Interviewer: A lone phenylalanine sits amid the acidic side chains of a helix on our target, an anti-sigma factor antagonist. The binder is a nanobody, and both chains are numbered sequentially.

Target: MKYTVEKTEKYVLFQLHEEKLTSITAPDLKTELVTLNAEGFNNIILNMTDVKYADSSGLSSILIGNRVCNNSGGLFVMCNVNDHVMKLLKISQLDTILTLLPTVEEGIDAVFLHEIQGDLEDEESAE

Starting nanobody: DVQLQASGGGSVQAGGSLRLSCVASQNILDFRVMGWYRQVPGSQRERVALILRASINYAGSVEGRFTISRDNAKNSIYLQMNNLKPEDSAVYYCRADNDSSYWGQGTQVTVSS

A model of the two together, with the target as the first chain:
């Protein structure tokens, strides 16, 4: 599976360089997302710029990535999802579960917003 | 040390407008997030509006009435508050975040019926 990973203090930027997210590539994506989360990266931004097609195996791997990030208190963001894959997500009603944003920069903003809201709630509730 | 100076509060009747300003002591491009919170006595501070690099976030109660903006040359953010309601009365605090969080002293907004 072809990809690039940029690790920062606050998030991982994961760019998938596969045109097809199917049963061939999906298991590798799942393994990488779970491994990154297990290494302590709770916020993952999946950049889908190069992805043209996905099937149910691909969607399952995405959902597992989303679940592990949410379970660790972080955020899983998908960016640059094309119209074809977006239609699949909407038909499957996964657009109501997943955080979908047009650009990577908006995805990074969402991570920071998520972290700020968590910090403030902890301080305010401890009155 | 980062200092945030909020101003522009005051008293206004319901339906009126105010514009808050927050000036930072350093280049605001160093912050990932800036924005406005408000607090009434005895309650938690609540988010009003945040401005990030590519996005703006509003609390639902103010969306459509308030507009956050940024002027990088003046190291300032602004909150234009239109169609003010009595429930908007609070101390408004400017916030800025990078690796740490910084708060201004606040400015009082009072909206009368």
């Amino acid at each position: 599976m072809k990809y690039t990973v940029e690790k920062t203090e606050k998030y991982v930027l994961f760019q998938l360089h596969e045109e097809k997210l199917t049963s061939i590539t999906a298991p590798d994506l799942k393994t990488e997302l779970v491994t990154l989360n297990a290494e302590g990266f709770n916020n993952i931004i999946l950049n889908m710029t190069d992805v043209k097609y996905a099937d149910s195996s691909g969607l399952s791997s995405i959902l597992i990535g989303n679940r592990v990030c949410n379970n660790s208190g972080g955020l899983f963001v998908m960016c640059n999802v094309n119209d074809h894959v977006m239609k699949l997500l909407k038909i499957s009603q996964l657009d109501t579960i997943l955080t979908l944003l047009p650009t990577v920069e908006e995805g990074i903003d969402a991570v920071f917003l998520h972290e700020i809201q968590g910090d403030l709630e902890d301080e305010e509730s401890a009155e | 040390d980062v200092q945030l100076q909020a101003s522009g509060g005051g008293s206004v009747q319901a339906g009126g407008s105010l514009r808050l300003s927050c000036v930072a002591s350093q280049n605001i491009l160093d912050f990932r997030v800036m924005g406005w919170y408000r607090q009434v006595p005895g309650s938690q501070r609540e988010r009003v509006a945040l401005i990030l690099r590519a996005s703006i976030n509003y609390a639902g109660s103010v969306e459509g009435r308030f507009t956050i903006s940024r002027d990088n040359a003046k190291n300032s953010i602004y909150l234009q508050m239109n169609n003010l309601k009595p429930e908007d009365s609070a101390v408004y605090y400017c916030r800025a975040d990078n690796d740490s969080s910084y708060w201004g002293q606040g400015t009082q907004v009072t909206v009368s019926s």

How do they meet?

Designer: That phenylalanine is the target's Phe112, on a helical stretch from Glu105 to Glu124, with Glu9 and Lys10 in a nearby loop. The nanobody meets it with all three CDR loops and some framework. Every structure and outcome here is computed, not measured in an assay. Each design is compared with the parent, the best so far.

Interviewer: In CDR2, Ala54 touches the target's Glu105 and Glu106, and its backbone hydrogen-bonds to Asp109. What does Ala54His do?

Designer: It scores about level with the parent, which stays. Histidine hydrogen-bonds to Glu105, but the binder's Arg32 loses its salt bridge there and its contact with Ile108, so gain and loss may cancel.

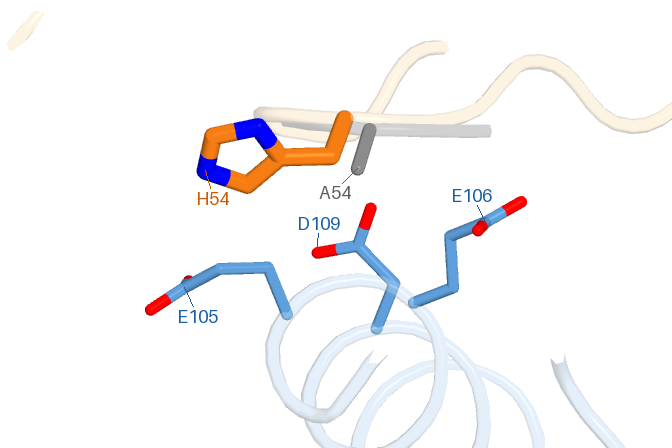
Ala54His beside Glu105, Glu106 and Asp109, with the old side chain gray, the new one orange and target residues blue. These views use one predicted model apiece and draw its polar contacts as dashes; the text follows the consensus of the predictions, so the two can differ.

Interviewer: Asp97 in CDR3 rests against the target's Ile116. How does Asp97Phe fare?

Designer: It is predicted to bind more tightly and becomes the parent. The ring reaches Phe112, Glu115, Ile116 and Asp119, while the binder's Ser101 gains a hydrogen bond to Asp119. Covering hydrophobic surface probably suits this spot better than bringing negative charge to an acidic helix.

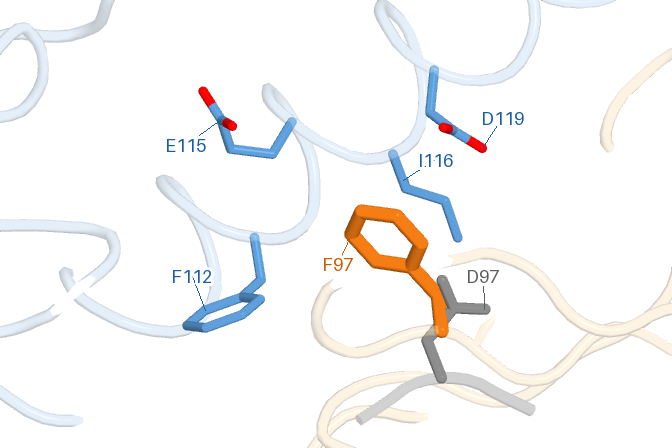
Asp97Phe with target residues Phe112, Glu115, Ile116 and Asp119.

Interviewer: Val33 in CDR1 also touches the target's Ile116. What about Val33Leu?

Designer: There is no real change, so valine stays. Leucine meets the same isoleucine. The binder's Arg53 gains a backbone hydrogen bond to Asp109, but Phe97 loses Asp119 and Trp103 loses Leu120, apparently an even trade.

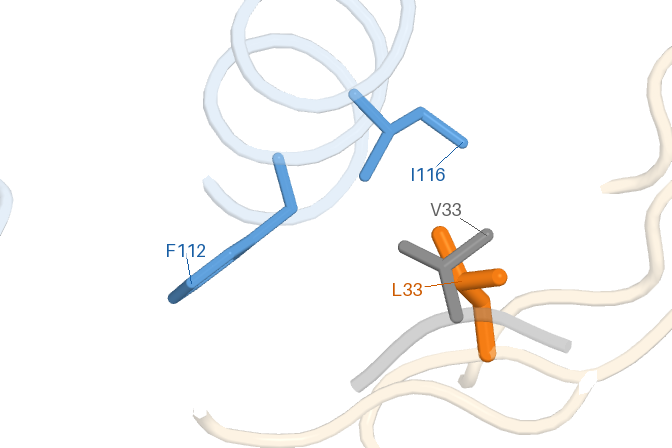
Val33Leu with target residues Phe112 and Ile116.

Interviewer: Ser55 in CDR2 hydrogen-bonds to the target's Asp109 through both side chain and backbone. And Ser55Tyr?

Designer: It ties with the parent and is set aside. Tyrosine keeps the backbone bond and lies against Glu106 and Asp109, perhaps making up for the lost side-chain bond.

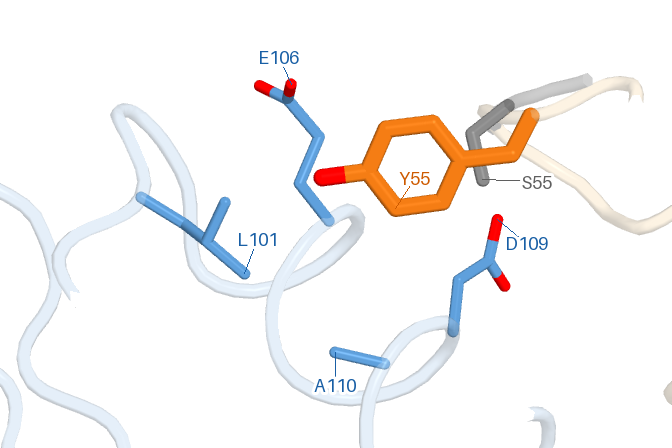
Ser55Tyr with target residues Leu101, Glu106, Asp109 and Ala110.

Interviewer: Asp99 in CDR3 just grazes the target's Lys10. What happens with Asp99Phe?

Designer: Predicted binding is about the same, so aspartate remains. The ring settles against Glu9 and Lys10, but this charged loop presumably offers little reward for hydrophobic contact.

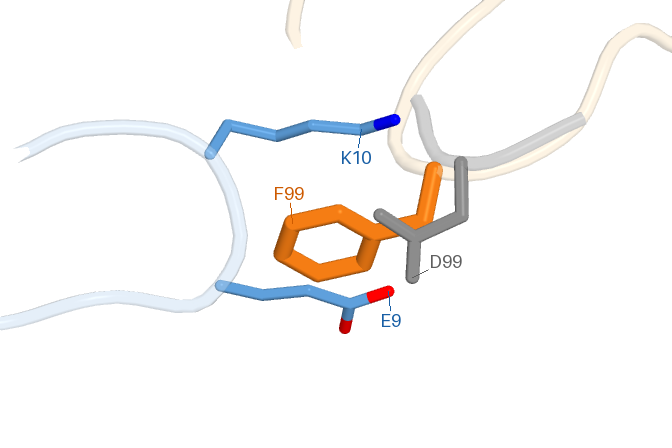
Asp99Phe with target residues Glu9 and Lys10.

Interviewer: Arg95 in CDR3 forms a salt bridge with the target's Asp119, touches Ile116 and hydrogen-bonds to its backbone. How about Arg95Trp?

Designer: That design scores far below the parent and cannot be placed reliably on the target. With no contacts to read, I can only infer that a bulky neutral ring is a poor substitute for a flexible, positive side chain.

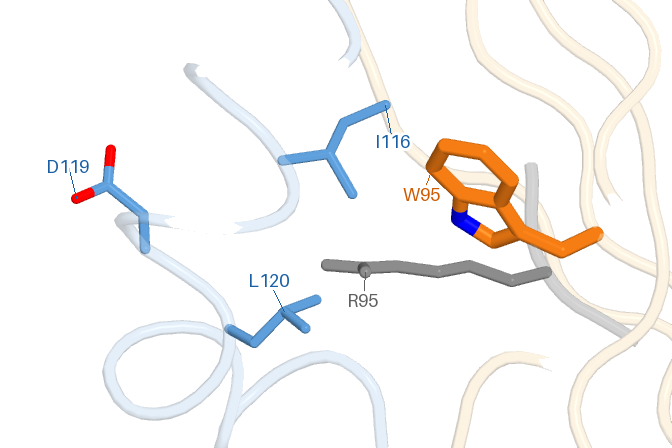
Arg95Trp with target residues Ile116, Asp119 and Leu120.

Interviewer: The binder's Ser101 has that hydrogen bond to the target's Asp119. What does Ser101Gly give?

Designer: It scores above the parent and is carried forward. Glycine only brushes Asp119, and the binder's Asp99 now contacts Glu9. The contacts don't really explain the gain, though extra room or backbone freedom might help CDR3 settle.

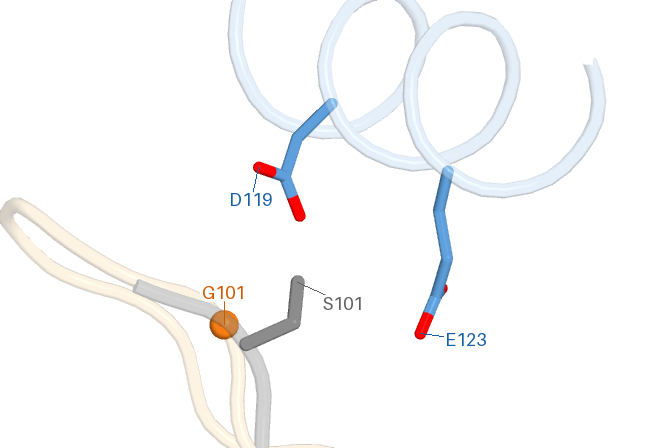
Ser101Gly with target residues Asp119 and Glu123.

Interviewer: Back in CDR2, Ala54 now touches the target's Glu105 and keeps its backbone bond to Asp109. What about Ala54Val?

Designer: Predicted binding is tighter, making this the new parent. Valine reaches both Glu105 and Glu106, the binder's Arg53 adds a backbone hydrogen bond to Asp109, and Ser55 nestles against that same aspartate. A compact branched side chain may seat the loop in a way that histidine does not.

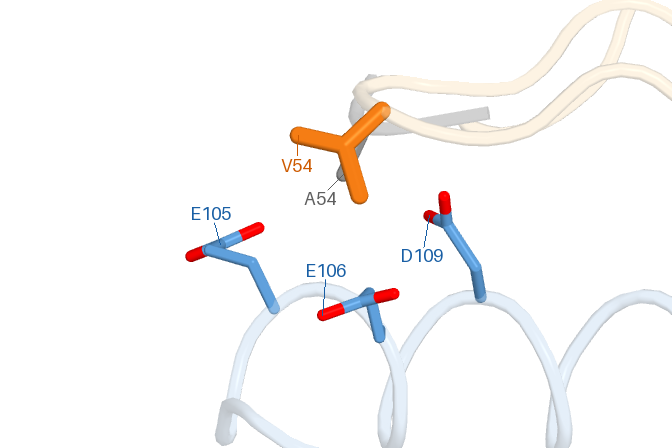
Ala54Val with target residues Glu105, Glu106 and Asp109.

Interviewer: The binder's Gly101 makes only glancing contact with the target's Asp119. How does Gly101Glu compare?

Designer: It is predicted to bind much more weakly. Glutamate finds no stable partner, and the binder's Phe97, Asp99 and Trp103 lose Glu115, Glu9 and Leu120, respectively. Added bulk and negative charge near Asp119 probably unsettle CDR3.

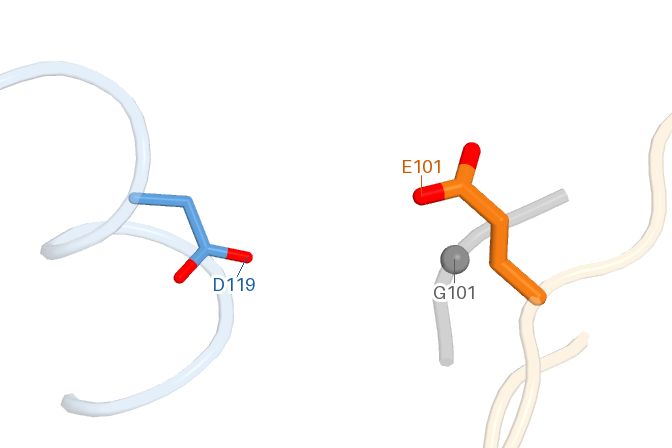
Gly101Glu with target residue Asp119.

Interviewer: Asn98 in CDR3 skims the target's Lys10 and Phe112. And Asn98Ser?

Designer: The design scores on a par with the parent, which is kept. Serine touches the same pair just as lightly, suggesting that neither side chain contributes much.

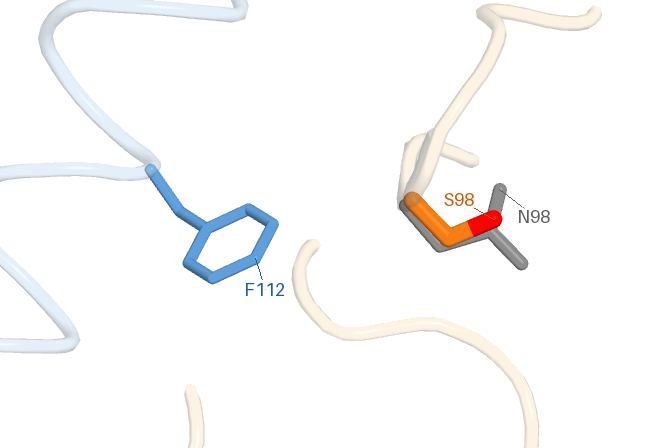
Asn98Ser with target residue Phe112.

Interviewer: The binder's Phe97 spans the target's Phe112, Glu115, Ile116 and Asp119. What does Phe97Leu do?

Designer: It scores below the parent. Leucine retains only Ile116, while the binder's Arg95 loses its salt bridge and Asp99 loses Glu9. Being hydrophobic seems insufficient without the ring's breadth.

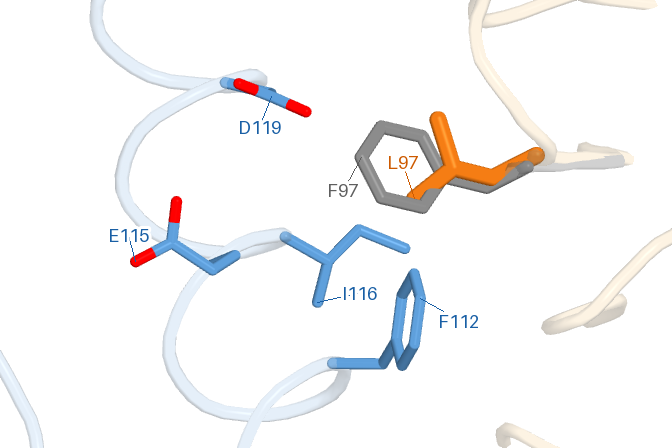
Phe97Leu with target residues Phe112, Glu115, Ile116 and Asp119.

Interviewer: And Phe97Ser, replacing the same ring on that patch?

Designer: Predicted binding is far weaker. Serine scarcely reaches Ile116, and the same neighboring contacts disappear. The order of phenylalanine, leucine, then serine suggests that this position needs to cover nonpolar surface, which may also steady the salt bridge.

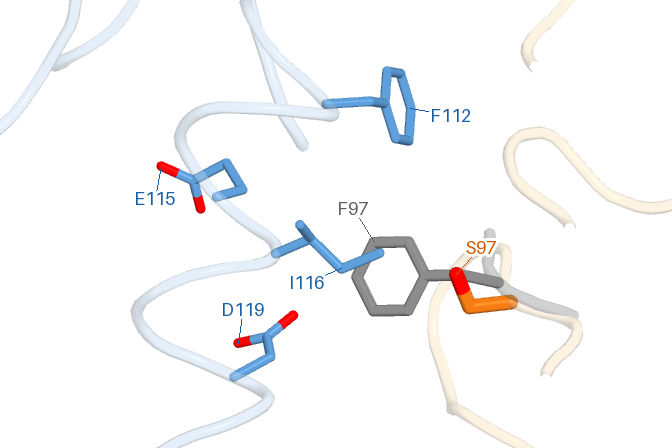
Phe97Ser with target residues Phe112, Glu115, Ile116 and Asp119.

Interviewer: In this parent, Arg95 lies against the target's Ile116 and pairs with Asp119. What about Arg95Tyr?

Designer: It is predicted to bind more weakly. Tyrosine keeps the Ile116 contact but cannot form the salt bridge. The binder's Val33 also loses Phe112, and Phe97 loses Glu115 and Asp119, so arginine appears to support its neighbors.

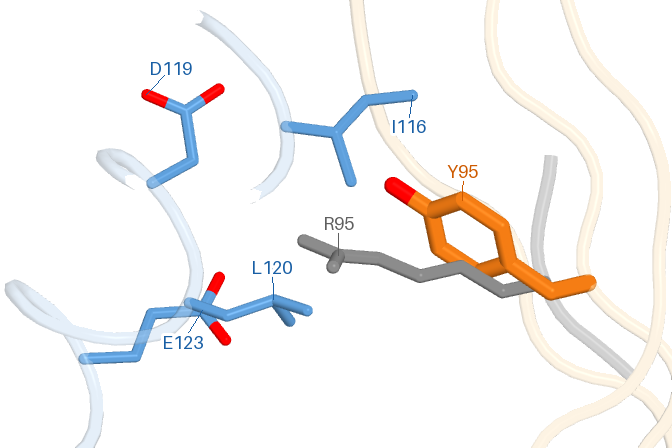
Arg95Tyr with target residues Ile116, Asp119, Leu120 and Glu123.

Interviewer: Arg95Gly removes the side chain that makes those contacts. How does it fare?

Designer: It falls far below the parent. Glycine holds no lasting contact, the nanobody changes position, and Val33 and Phe97 suffer the same losses as with tyrosine. All three replacements lack the positive charge, which likely matters alongside a shape that fits against Ile116.

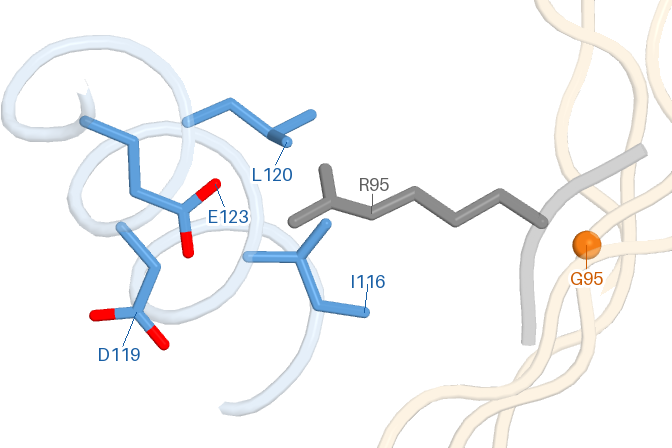
Arg95Gly with target residues Ile116, Asp119, Leu120 and Glu123.

Interviewer: Leu52 in CDR2 sits against the target's Asp109 and Leu113. What happens with Leu52Asp?

Designer: It scores far below the parent, with no trustworthy placement on the target. A plausible cause is that it brings a negative charge up to Asp109 while removing Leu113's hydrophobic partner.

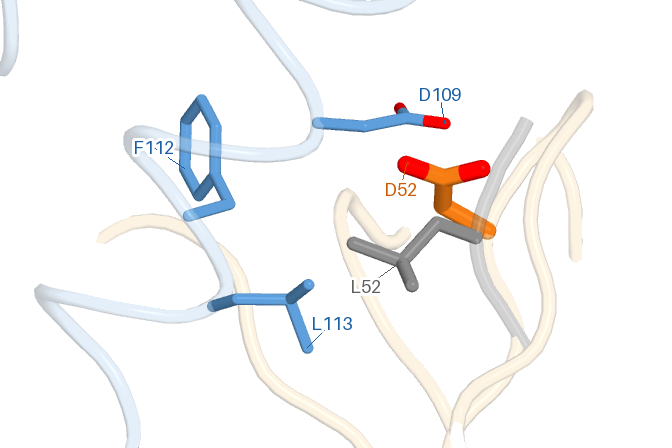
Leu52Asp laid onto the parent's pose, with target residues Asp109, Phe112 and Leu113.

Interviewer: The binder's Asp99 now touches the target's Glu9, putting two negative charges close together. And Asp99Glu?

Designer: Predicted binding is essentially unchanged, and the parent stands. Glutamate keeps both the contact and the charge pairing, so the extra length seems immaterial.

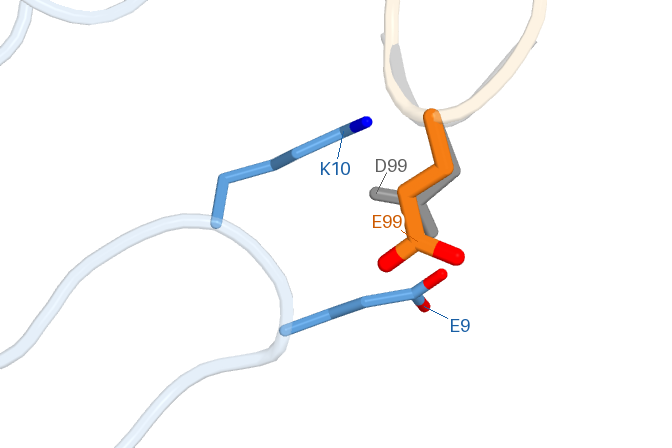
Asp99Glu with target residues Glu9 and Lys10.

Interviewer: Arg32 in CDR1 lies along the target's Ile108 and Phe112. What does Arg32Tyr do?

Designer: The design is predicted to bind far more weakly, and its position on the target is uncertain. Arginine has no salt bridge in this parent, so the cause is unclear. Its flexible stem may fit where a rigid ring cannot, and its charge may suit the acidic surroundings.

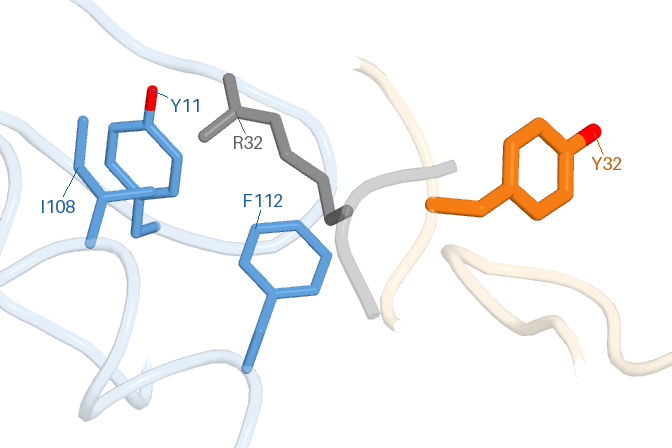
Arg32Tyr laid onto the parent's pose, with target residues Tyr11, Ile108 and Phe112.

Interviewer: Returning to the binder's Leu52, against the target's Asp109 and Leu113, what about Leu52Ala?

Designer: It also scores far below the parent. Alanine touches only Asp109, and the nanobody sits differently. Its Arg53 gains salt bridges to Glu105 and Asp109, but Arg53 and Val54 both lose their backbone bonds to Asp109. Since even a neutral replacement fares badly, leucine's hydrophobic bulk probably holds CDR2 in place.

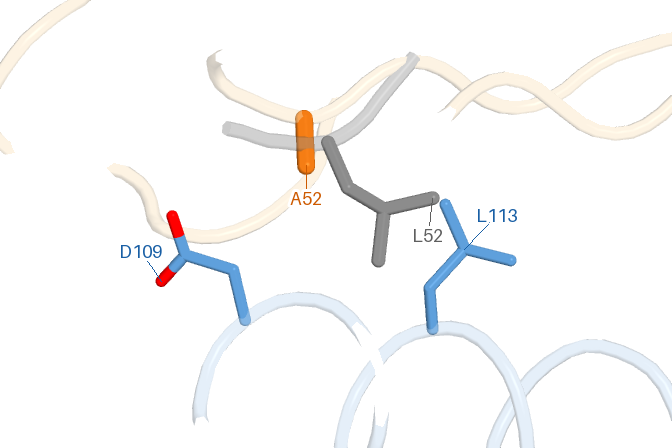
Leu52Ala with target residues Asp109 and Leu113, the parent laid onto the new pose.

Interviewer: The binder's Asp99 still sits against the target's negatively charged Glu9. How does Asp99Asn compare?

Designer: It comes out about even, so the parent is retained. Asparagine removes the charge and hydrogen-bonds to Glu9, yet like phenylalanine and glutamate it makes little difference. This contact is probably peripheral.

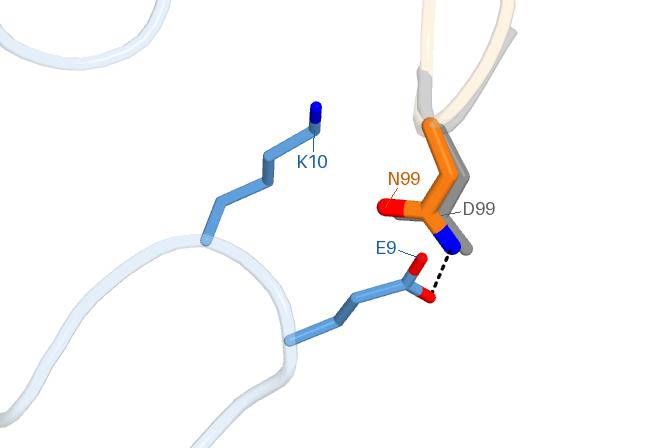
Asp99Asn with target residues Glu9 and Lys10.

Interviewer: Which design is best overall?

Designer: The one carrying Asp97Phe, Ser101Gly and Ala54Val. It scores far above the starting nanobody, and its interface is predicted with confidence.

Its sequence: DVQLQASGGGSVQAGGSLRLSCVASQNILDFRVMGWYRQVPGSQRERVALILRVSINYAGSVEGRFTISRDNAKNSIYLQMNNLKPEDSAVYYCRAFNDSGYWGQGTQVTVSS

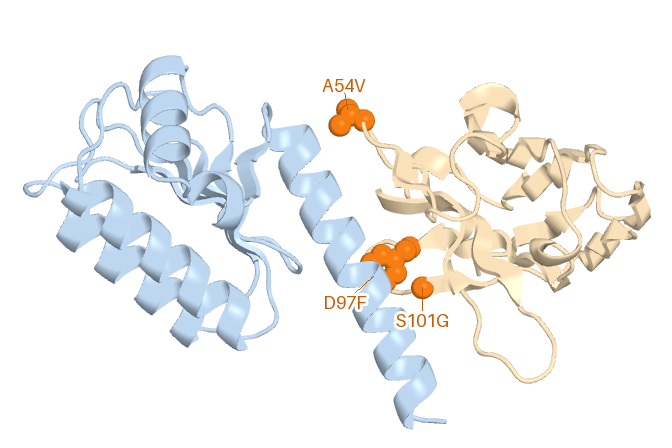
The whole final complex, with the target pale blue, the binder pale orange and side chains that differ from the start as orange spheres.

Interviewer: What does this target want from a binder?

Designer: The predictions favor covering the helix's hydrophobic face while accommodating the acids around it. In CDR3, that means a broad aromatic ring at 97 over the target's Phe112 and Ile116, arginine at 95 to pair with Asp119, and glycine at 101. In CDR2, they favor leucine at 52 against Leu113 and a compact valine at 54, with the loop's backbone hydrogen-bonded to Asp109. In CDR1, they favor keeping Arg32 along Ile108 and Phe112. The framework's Tyr37 and Trp103 cover the target's Leu120, though no mutation tests them.

Binder positions 33, 55, 98 and 99 tolerate the mutations tried without gaining from them. The predictions argue against acidic side chains at 52 or 101, smaller ones at 52, 95 or 97, and aromatic rings in place of Arg32 or Arg95.